# An antibody Fv against a MazF family toxin

The target is a MazF family toxin component of a toxin-antitoxin system from Bacillota.

Target sequence: MGDICYIDFGEAYVSEIGYQHFGIILAFFHNKAFVVPMSGNHTAYVQAYSKDNPNGKRHLMRLGKVEGMNKESVLFINDAKFINTARIIDVKAHLSRQSELFKEIKQRVIKCLE

Starting Fv, numbered sequentially along each chain: VH: QVQLVQSGAEVKKPGSSVKVSCKASGGSISKQYISWVRQAPGQGLEWMGWILPIDDKTNYAQKFQGRVIITADESSNTAYMELNSLKSEDTAVYYCAKSITKYDKNGWIFTPLAIDIWGQGTMVTVSS VL: DIVLTQTPLSLPVSLGDQASISCRSSQSYNDGFGNTYLHWYLQKPGQSPKLLIYKVSNRFSGVPDRFSGSGSGTDFTLKISRVEAEDLGVYFCSQLGSIRRITFGAGTKLELK

A model of the two together, with the target as the first chain:
Amino acid sequence: MGDICYIDFGEAYVSEIGYQHFGIILAFFHNKAFVVPMSGNHTAYVQAYSKDNPNGKRHLMRLGKVEGMNKESVLFINDAKFINTARIIDVKAHLSRQSELFKEIKQRVIKCLE
Amino acid sequence: QVQLVQSGAEVKKPGSSVKVSCKASGGSISKQYISWVRQAPGQGLEWMGWILPIDDKTNYAQKFQGRVIITADESSNTAYMELNSLKSEDTAVYYCAKSITKYDKNGWIFTPLAIDIWGQGTMVTVSS
Amino acid sequence: DIVLTQTPLSLPVSLGDQASISCRSSQSYNDGFGNTYLHWYLQKPGQSPKLLIYKVSNRFSGVPDRFSGSGSGTDFTLKISRVEAEDLGVYFCSQLGSIRRITFGAGTKLELK
Repeated sequence: MGDICYIDFGEAYVSEIGYQHFGIILAFFHNKAFVVPMSGNHTAYVQAYSKDNPNGKRHLMRLGKVEGMNKESVLFINDAKFINTARIIDVKAHLSRQSELFKEIKQRVIKCLE
Repeated sequence: QVQLVQSGAEVKKPGSSVKVSCKASGGSISKQYISWVRQAPGQGLEWMGWILPIDDKTNYAQKFQGRVIITADESSNTAYMELNSLKSEDTAVYYCAKSITKYDKNGWIFTPLAIDIWGQGTMVTVSS
Repeated sequence: DIVLTQTPLSLPVSLGDQASISCRSSQSYNDGFGNTYLHWYLQKPGQSPKLLIYKVSNRFSGVPDRFSGSGSGTDFTLKISRVEAEDLGVYFCSQLGSIRRITFGAGTKLELK
């Protein structure tokens, strides 16, 4: 939990994150992980909801620039999904599950189910 | 300066378990990767696994998966390694070891670098 | 997991000699930002290991400049420009691989002829 991993999401339909992207792992269940895909897409980053962008898109969450990544990152909250753990290529970073940022990510995903 | 002090030598029978402690002083281990590494007599170093105590996050070498349990108690600043179903080939010196670990105020904990602090080692002898 | 192969396993020297120890990894790994987590340790008789070189070529604090590390990809080398008595012992390479697992080489014993 809390790892940012490099993941082969494979083929994707329109609007889904596909192929090699980063994602943050929120949970494990047997041989699957529940992940939120990430992108360095600048347009998505600008459009994302934040306290400083209250009219932004609420299915996007700014993560900012994570050490060891080239671009400011955005989470695609509405593309959260289970993947087979065999799709995980590498571990890039770790976010403590005790952090306020990790708790916020979980709450944003939970809110999508409400 | 962090120091790691381990529990004393143990003699065990085959099939039993051993639990070695590693108490840190001079700094907290909560946000540090703590490894366990063993060395059989006259042999090389063998990494067993690590723990990141703050998240109770472990990673085990495949060889030890299912036999080793690494834990930590943040309140006592102590890590533990338990090895089950002991065999004579488990006779070794067991080291706890701290990697250089950077972290930030936002909760990020970065890739562990090299091991900079080693405990004194604990001899575990498994005799039939 | 990465397998590290050290050569030679035993290296007899005279004091003042140059020594060279090889570590070869079974697969290349870096973190995509140019970091290779390959490290060198020295274990003297009766002691715990001590860090010498981290990330291929960086000397750890207090390590004399006669020690140097180099390499890339799968081939790495530790050199001692002039061996002193306190350099005798067993040298291990170590690598952190993907999923942050650690492996060690079998060791190279540096000993007097």

All structures and binding outcomes here are computed predictions, not measurements.

## The heavy-chain loops and CDR-L3

Step 1 combines heavy-chain K57Y and W108D with light-chain I99F. Heavy-chain Lys57, in CDR-H2, forms a salt bridge with target Asp3 and rests against His94. Heavy-chain Trp108, in CDR-H3, covers a largely hydrophobic target patch that includes Ile4, Leu63, Val66 and Leu95. Light-chain Ile99, in CDR-L3, makes a backbone hydrogen bond to target Asp90. With these edits included, the binder is predicted to outbind the starting design, and it becomes the best design so far.

Tyr57 hydrogen-bonds to target Asp3 and stays against His94. Phe99 keeps the backbone bond and adds packing along target Ile89, Asp90 and Val91. CDR-H3 shifts by a residue: Asp108 takes over the backbone bond to target Ser96 from heavy-chain Gly107, and heavy-chain Phe110 replaces Ile109 as the backbone partner of target His94. Ile109 now reaches target Ile4 and Leu95, which may explain why the tryptophan can be spared. No single edit can be given the credit.

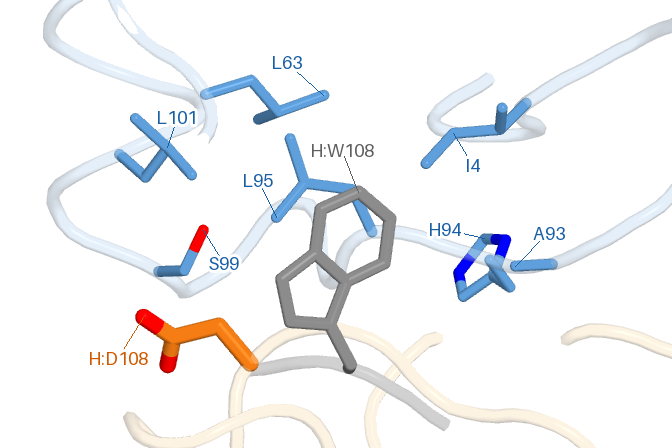
Heavy-chain W108D near target Ile4, Leu63, Leu95 and Ser99, with the old side chain gray, the new one orange and target residues blue. Dashes in these pictures mark polar contacts in a single prediction; only those that persist from model to model count as bonds in the text.

Step 2 makes heavy-chain D55W in CDR-H2. Asp55 hydrogen-bonds to target His94, Ser96 and Arg97, and lies against the latter two. The predicted effect on binding, judged against the best design so far, is a large reduction. The variant cannot be placed reliably on the target, so its contacts are unknown. A bulky indole probably cannot stand in for a small carboxylate that accepts closely spaced hydrogen bonds. Asp55 stays.

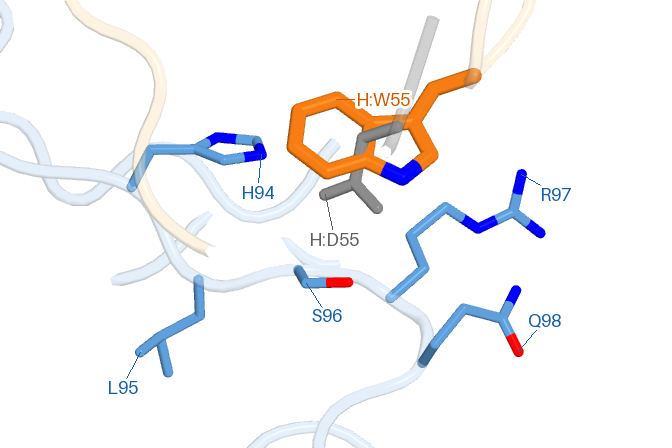
Heavy-chain D55W beside the target stretch from His94 to Gln98.

## CDR-L1 and the edge of CDR-H2

Step 3 brings together heavy-chain I54A and light-chain D31W and N35T. Ile54 grazes target Ser96 and Gln98. In CDR-L1, Asp31 forms a salt bridge with target Lys92, while Asn35 just reaches target Gly68. This variant is expected to bind less avidly than the best design so far, and it is set aside.

Ala54 makes a backbone hydrogen bond to target Gln98, and Thr35 has no lasting contact. Trp31 spreads over target Glu67, Gly68, Lys92 and Ala93, bonding to the Glu67 backbone. Light-chain Lys55 gains a salt bridge to target Glu67, but the bridge to Lys92 is gone and heavy-chain Phe110 no longer packs against target His94. These losses may outweigh the gains, though the edits cannot be judged separately.

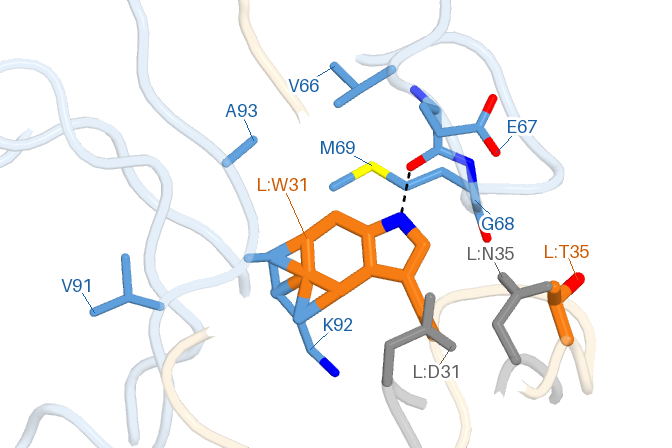
Light-chain D31W and N35T with target Glu67, Gly68, Lys92 and Ala93.

Step 4 makes light-chain D31F alone, removing the charge that pairs with target Lys92. Relative to the best design so far, the edit gives a roughly equivalent predicted binder and is not carried forward. Phe31 lies against Lys92 and hydrogen-bonds to it through its own backbone. Light-chain Tyr37 and Arg100 gain contacts, while light-chain Phe33 leaves target Phe22. The exchanges may balance, or the salt bridge may contribute little.

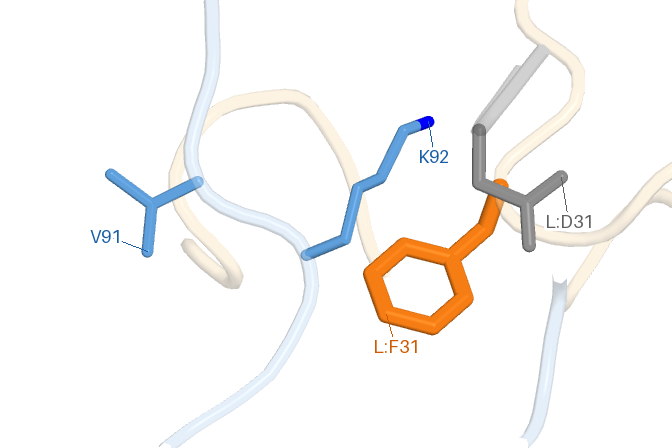
Light-chain D31F beside target Val91 and Lys92.

Step 5, light-chain D31E, keeps the charge facing target Lys92 but lengthens the side chain. For binding, the prediction is essentially no effect, and Asp31 remains. Glu31 holds no stable contact, and light-chain Phe33 again leaves target Phe22. Since nothing visibly replaces the salt bridge, it appears dispensable.

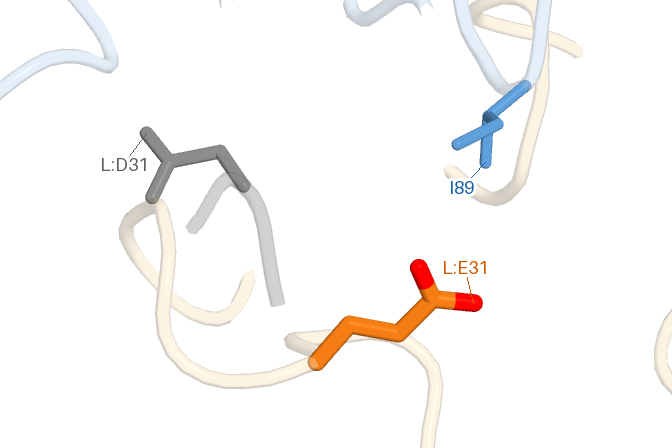
Light-chain D31E with target Ile89, the old binder overlaid on the new pose.

## Around target His94

Step 6 makes heavy-chain Y57H. Tyr57 hydrogen-bonds to target Asp3 and leans on both Asp3 and His94. With this edit in place, predicted binding tracks the best design so far closely, and Tyr57 is retained. His57 preserves the bond to Asp3 and the packing against His94, suggesting that either polar aromatic ring can serve here.

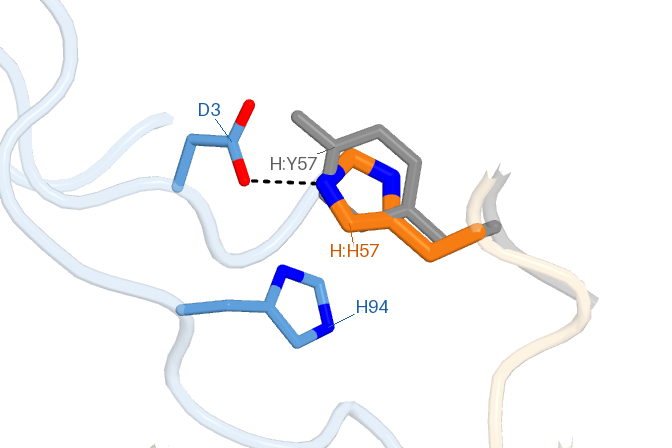
Heavy-chain Y57H with target Asp3 and His94.

Step 7, heavy-chain D55V, replaces the aspartate bonded to target His94, Ser96 and Arg97 with a nonpolar residue of similar size. Its computed effect is a large drop in binding from the best design so far, and it is discarded. No dependable bound arrangement emerges. Because valine is small, lost hydrogen bonding is a likelier common cause than bulk for this result and that of D55W.

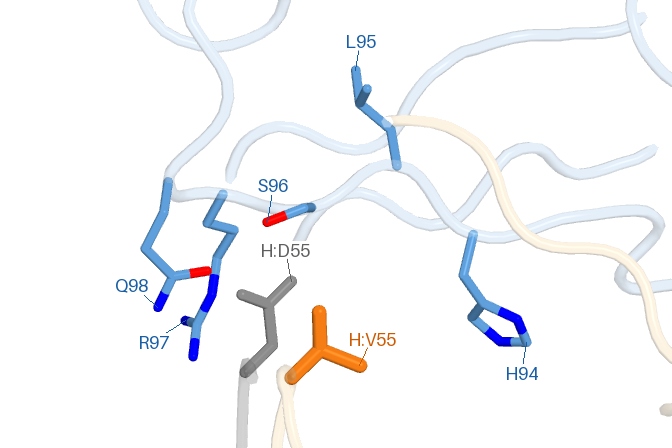
Heavy-chain D55V near target His94, Ser96 and Arg97.

Step 8 makes heavy-chain D55P, at a position whose backbone also bonds to target Arg97. The variant is predicted to bind far less avidly than the best design so far, so Asp55 stays. Its placement on the target is again uncertain. Proline lacks a backbone NH and constrains the loop, but what all three replacements share is the missing carboxylate.

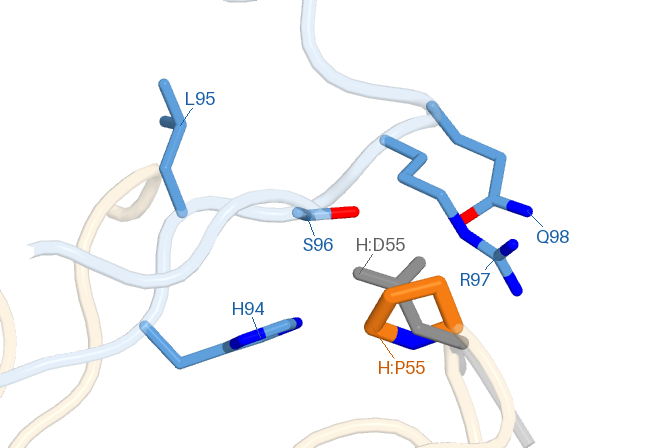
Heavy-chain D55P alongside target His94 through Gln98.

Step 9 makes heavy-chain Y33T in CDR-H1, where Tyr33 only brushes target His94. Compared with the best design so far, the edit makes the Fv a poorer predicted binder and is dropped. Thr33 has no persistent contact with the target. So small a change in contacts does not readily explain the result.

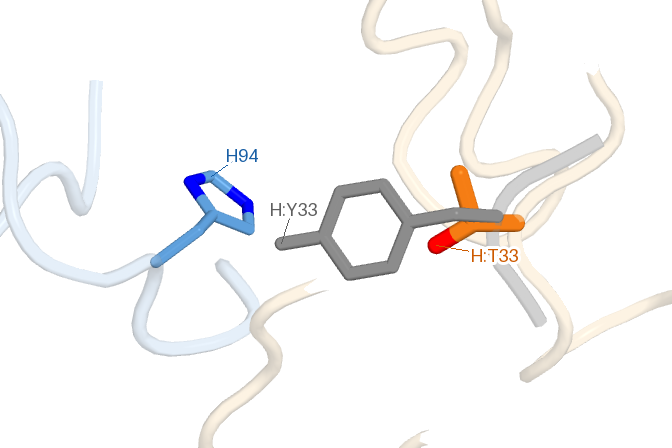
Heavy-chain Y33T beside target His94.

Step 10, heavy-chain Y33L, exchanges the same ring at the edge of target His94 for an aliphatic side chain. The prediction for binding is strongly unfavorable against the best design so far, and Tyr33 remains. Leu33 finds no steady partner, heavy-chain Leu52 loses its packing against target His94, and heavy-chain Phe110 loses its packing against target Ser96. The tyrosine may brace the neighboring loops in a way that neither threonine nor leucine can.

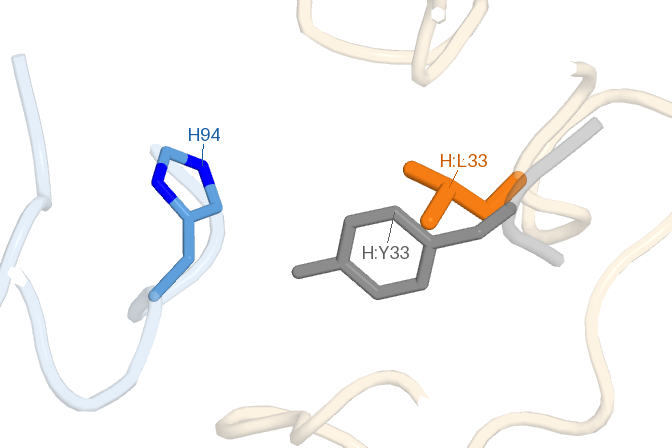
Heavy-chain Y33L beside target His94.

## Target Asp90 and the CDR-H3 contact surface

Step 11 makes light-chain S98R in CDR-L3, where Ser98 scarcely reaches target Asp90. As long as S98R is included, the binder is expected to outbind the best design so far, and the edit is carried forward. Arg98 packs against Asp90. Light-chain Asn35 gains a hydrogen bond to the backbone of target Gly68, which light-chain Phe33 no longer touches. A long, positive side chain plausibly suits the acidic Asp90, although no salt bridge is modelled.

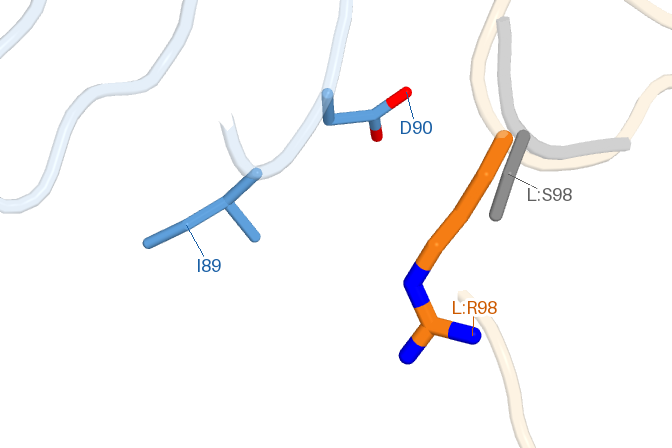
Light-chain S98R with target Ile89 and Asp90.

Step 12 combines heavy-chain I54V and D108N with light-chain Y37I. Ile54 skims target Ser96 and Gln98, Asp108 pairs its backbone with that of target Ser96 and touches Ser99, and Tyr37 hydrogen-bonds to target Lys92. Their joint effect on modelled binding, judged against the best design so far, is a reduction, and none is kept.

Val54 and Asn108 make only glancing contacts, and Ile37 has no stable one. Heavy-chain Ile109 also comes away from target Ile4 and Leu63, and heavy-chain Phe110 stops packing against target His94. A loosened CDR-H3 is a plausible cause, but the responsible edit is not isolated.

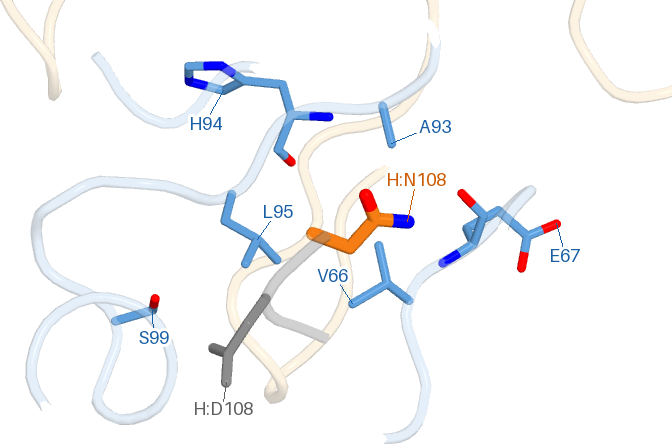
Heavy-chain D108N near target His94, Leu95 and Ser99.

Step 13 makes light-chain Y29R in CDR-L1. Tyr29 lies against target Asp90 and hydrogen-bonds to it. The variant is predicted to bind more avidly than the best design so far, and takes its place.

Arg29 itself holds no steady contact. Heavy-chain Thr111 now meets target Glu67, and light-chain Phe33 trades target Met69 and Asn70 for Tyr6 and Lys92. Light-chain Tyr37 loses its bond to target Lys92. The benefit may be indirect, with CDR-L1 settling so that Phe33 finds more aromatic surroundings.

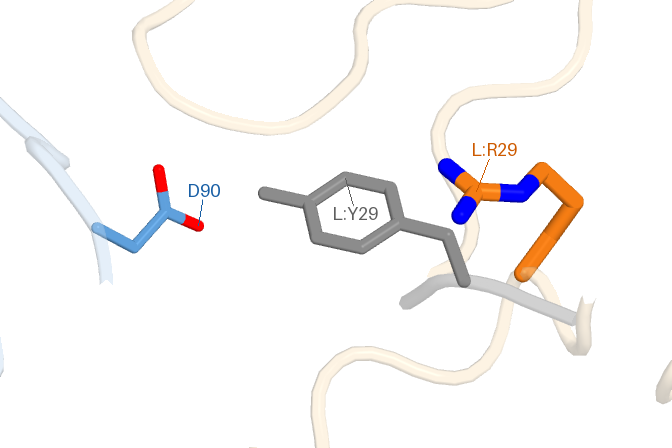
Light-chain Y29R with target Asp90.

Step 14 makes heavy-chain T111I in CDR-H3, where Thr111 rests against target Glu67. Relative to the best design so far, it yields a poorer predicted binder and is not adopted. Ile111 keeps that contact and adds target Ala93, so the contacts do not explain the decline. A small polar residue may simply be a better neighbor for a glutamate.

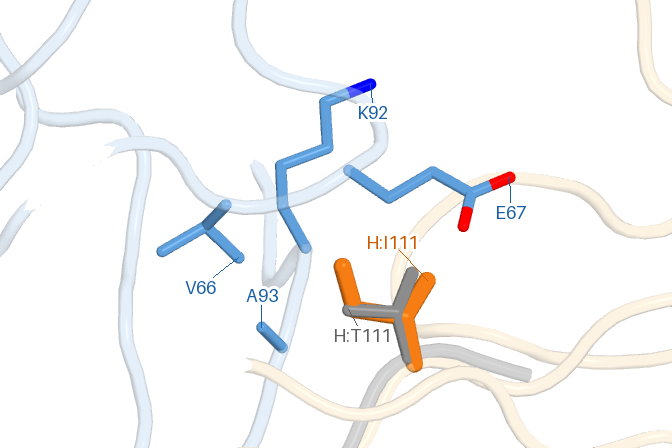
Heavy-chain T111I with target Val66, Glu67, Lys92 and Ala93.

## The whole interface

The overall best design comes from step 13. It carries heavy-chain K57Y and W108D with light-chain Y29R, S98R and I99F. Its interface is modelled with confidence, and its predicted binding is far better than that of the starting design.

Final sequences: VH: QVQLVQSGAEVKKPGSSVKVSCKASGGSISKQYISWVRQAPGQGLEWMGWILPIDDYTNYAQKFQGRVIITADESSNTAYMELNSLKSEDTAVYYCAKSITKYDKNGDIFTPLAIDIWGQGTMVTVSS VL: DIVLTQTPLSLPVSLGDQASISCRSSQSRNDGFGNTYLHWYLQKPGQSPKLLIYKVSNRFSGVPDRFSGSGSGTDFTLKISRVEAEDLGVYFCSQLGRFRRITFGAGTKLELK

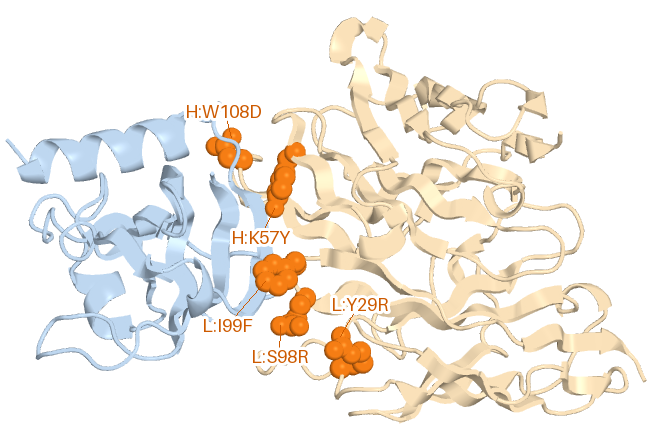
The final complex, with the target pale blue, the binder pale orange and side chains that differ from the start as orange spheres.

The predictions favor a heavy chain anchored along the target from His94 to Arg97. Heavy-chain position 55 calls for aspartate, position 33 for tyrosine despite its faint direct contact, and position 57 accepts a polar aromatic ring that bonds to target Asp3. In CDR-H3, Asp108 and Phe110 pair with the target backbone, while the hydrophobic Ile109 covers target Ile4, Leu63, Val66 and Leu95.

On the light chain, they favor arginine at position 98, against target Asp90, and at position 29, where it seems to act indirectly. Light-chain Phe99 and Phe33 supply aromatic packing, though neither is tested alone, and position 31 tolerates aspartate, glutamate or phenylalanine. The predictions argue against nonpolar replacements for heavy-chain Asp55, smaller nonaromatic residues for heavy-chain Tyr33, isoleucine for heavy-chain Thr111, and combinations of edits that loosen the packing of CDR-H3.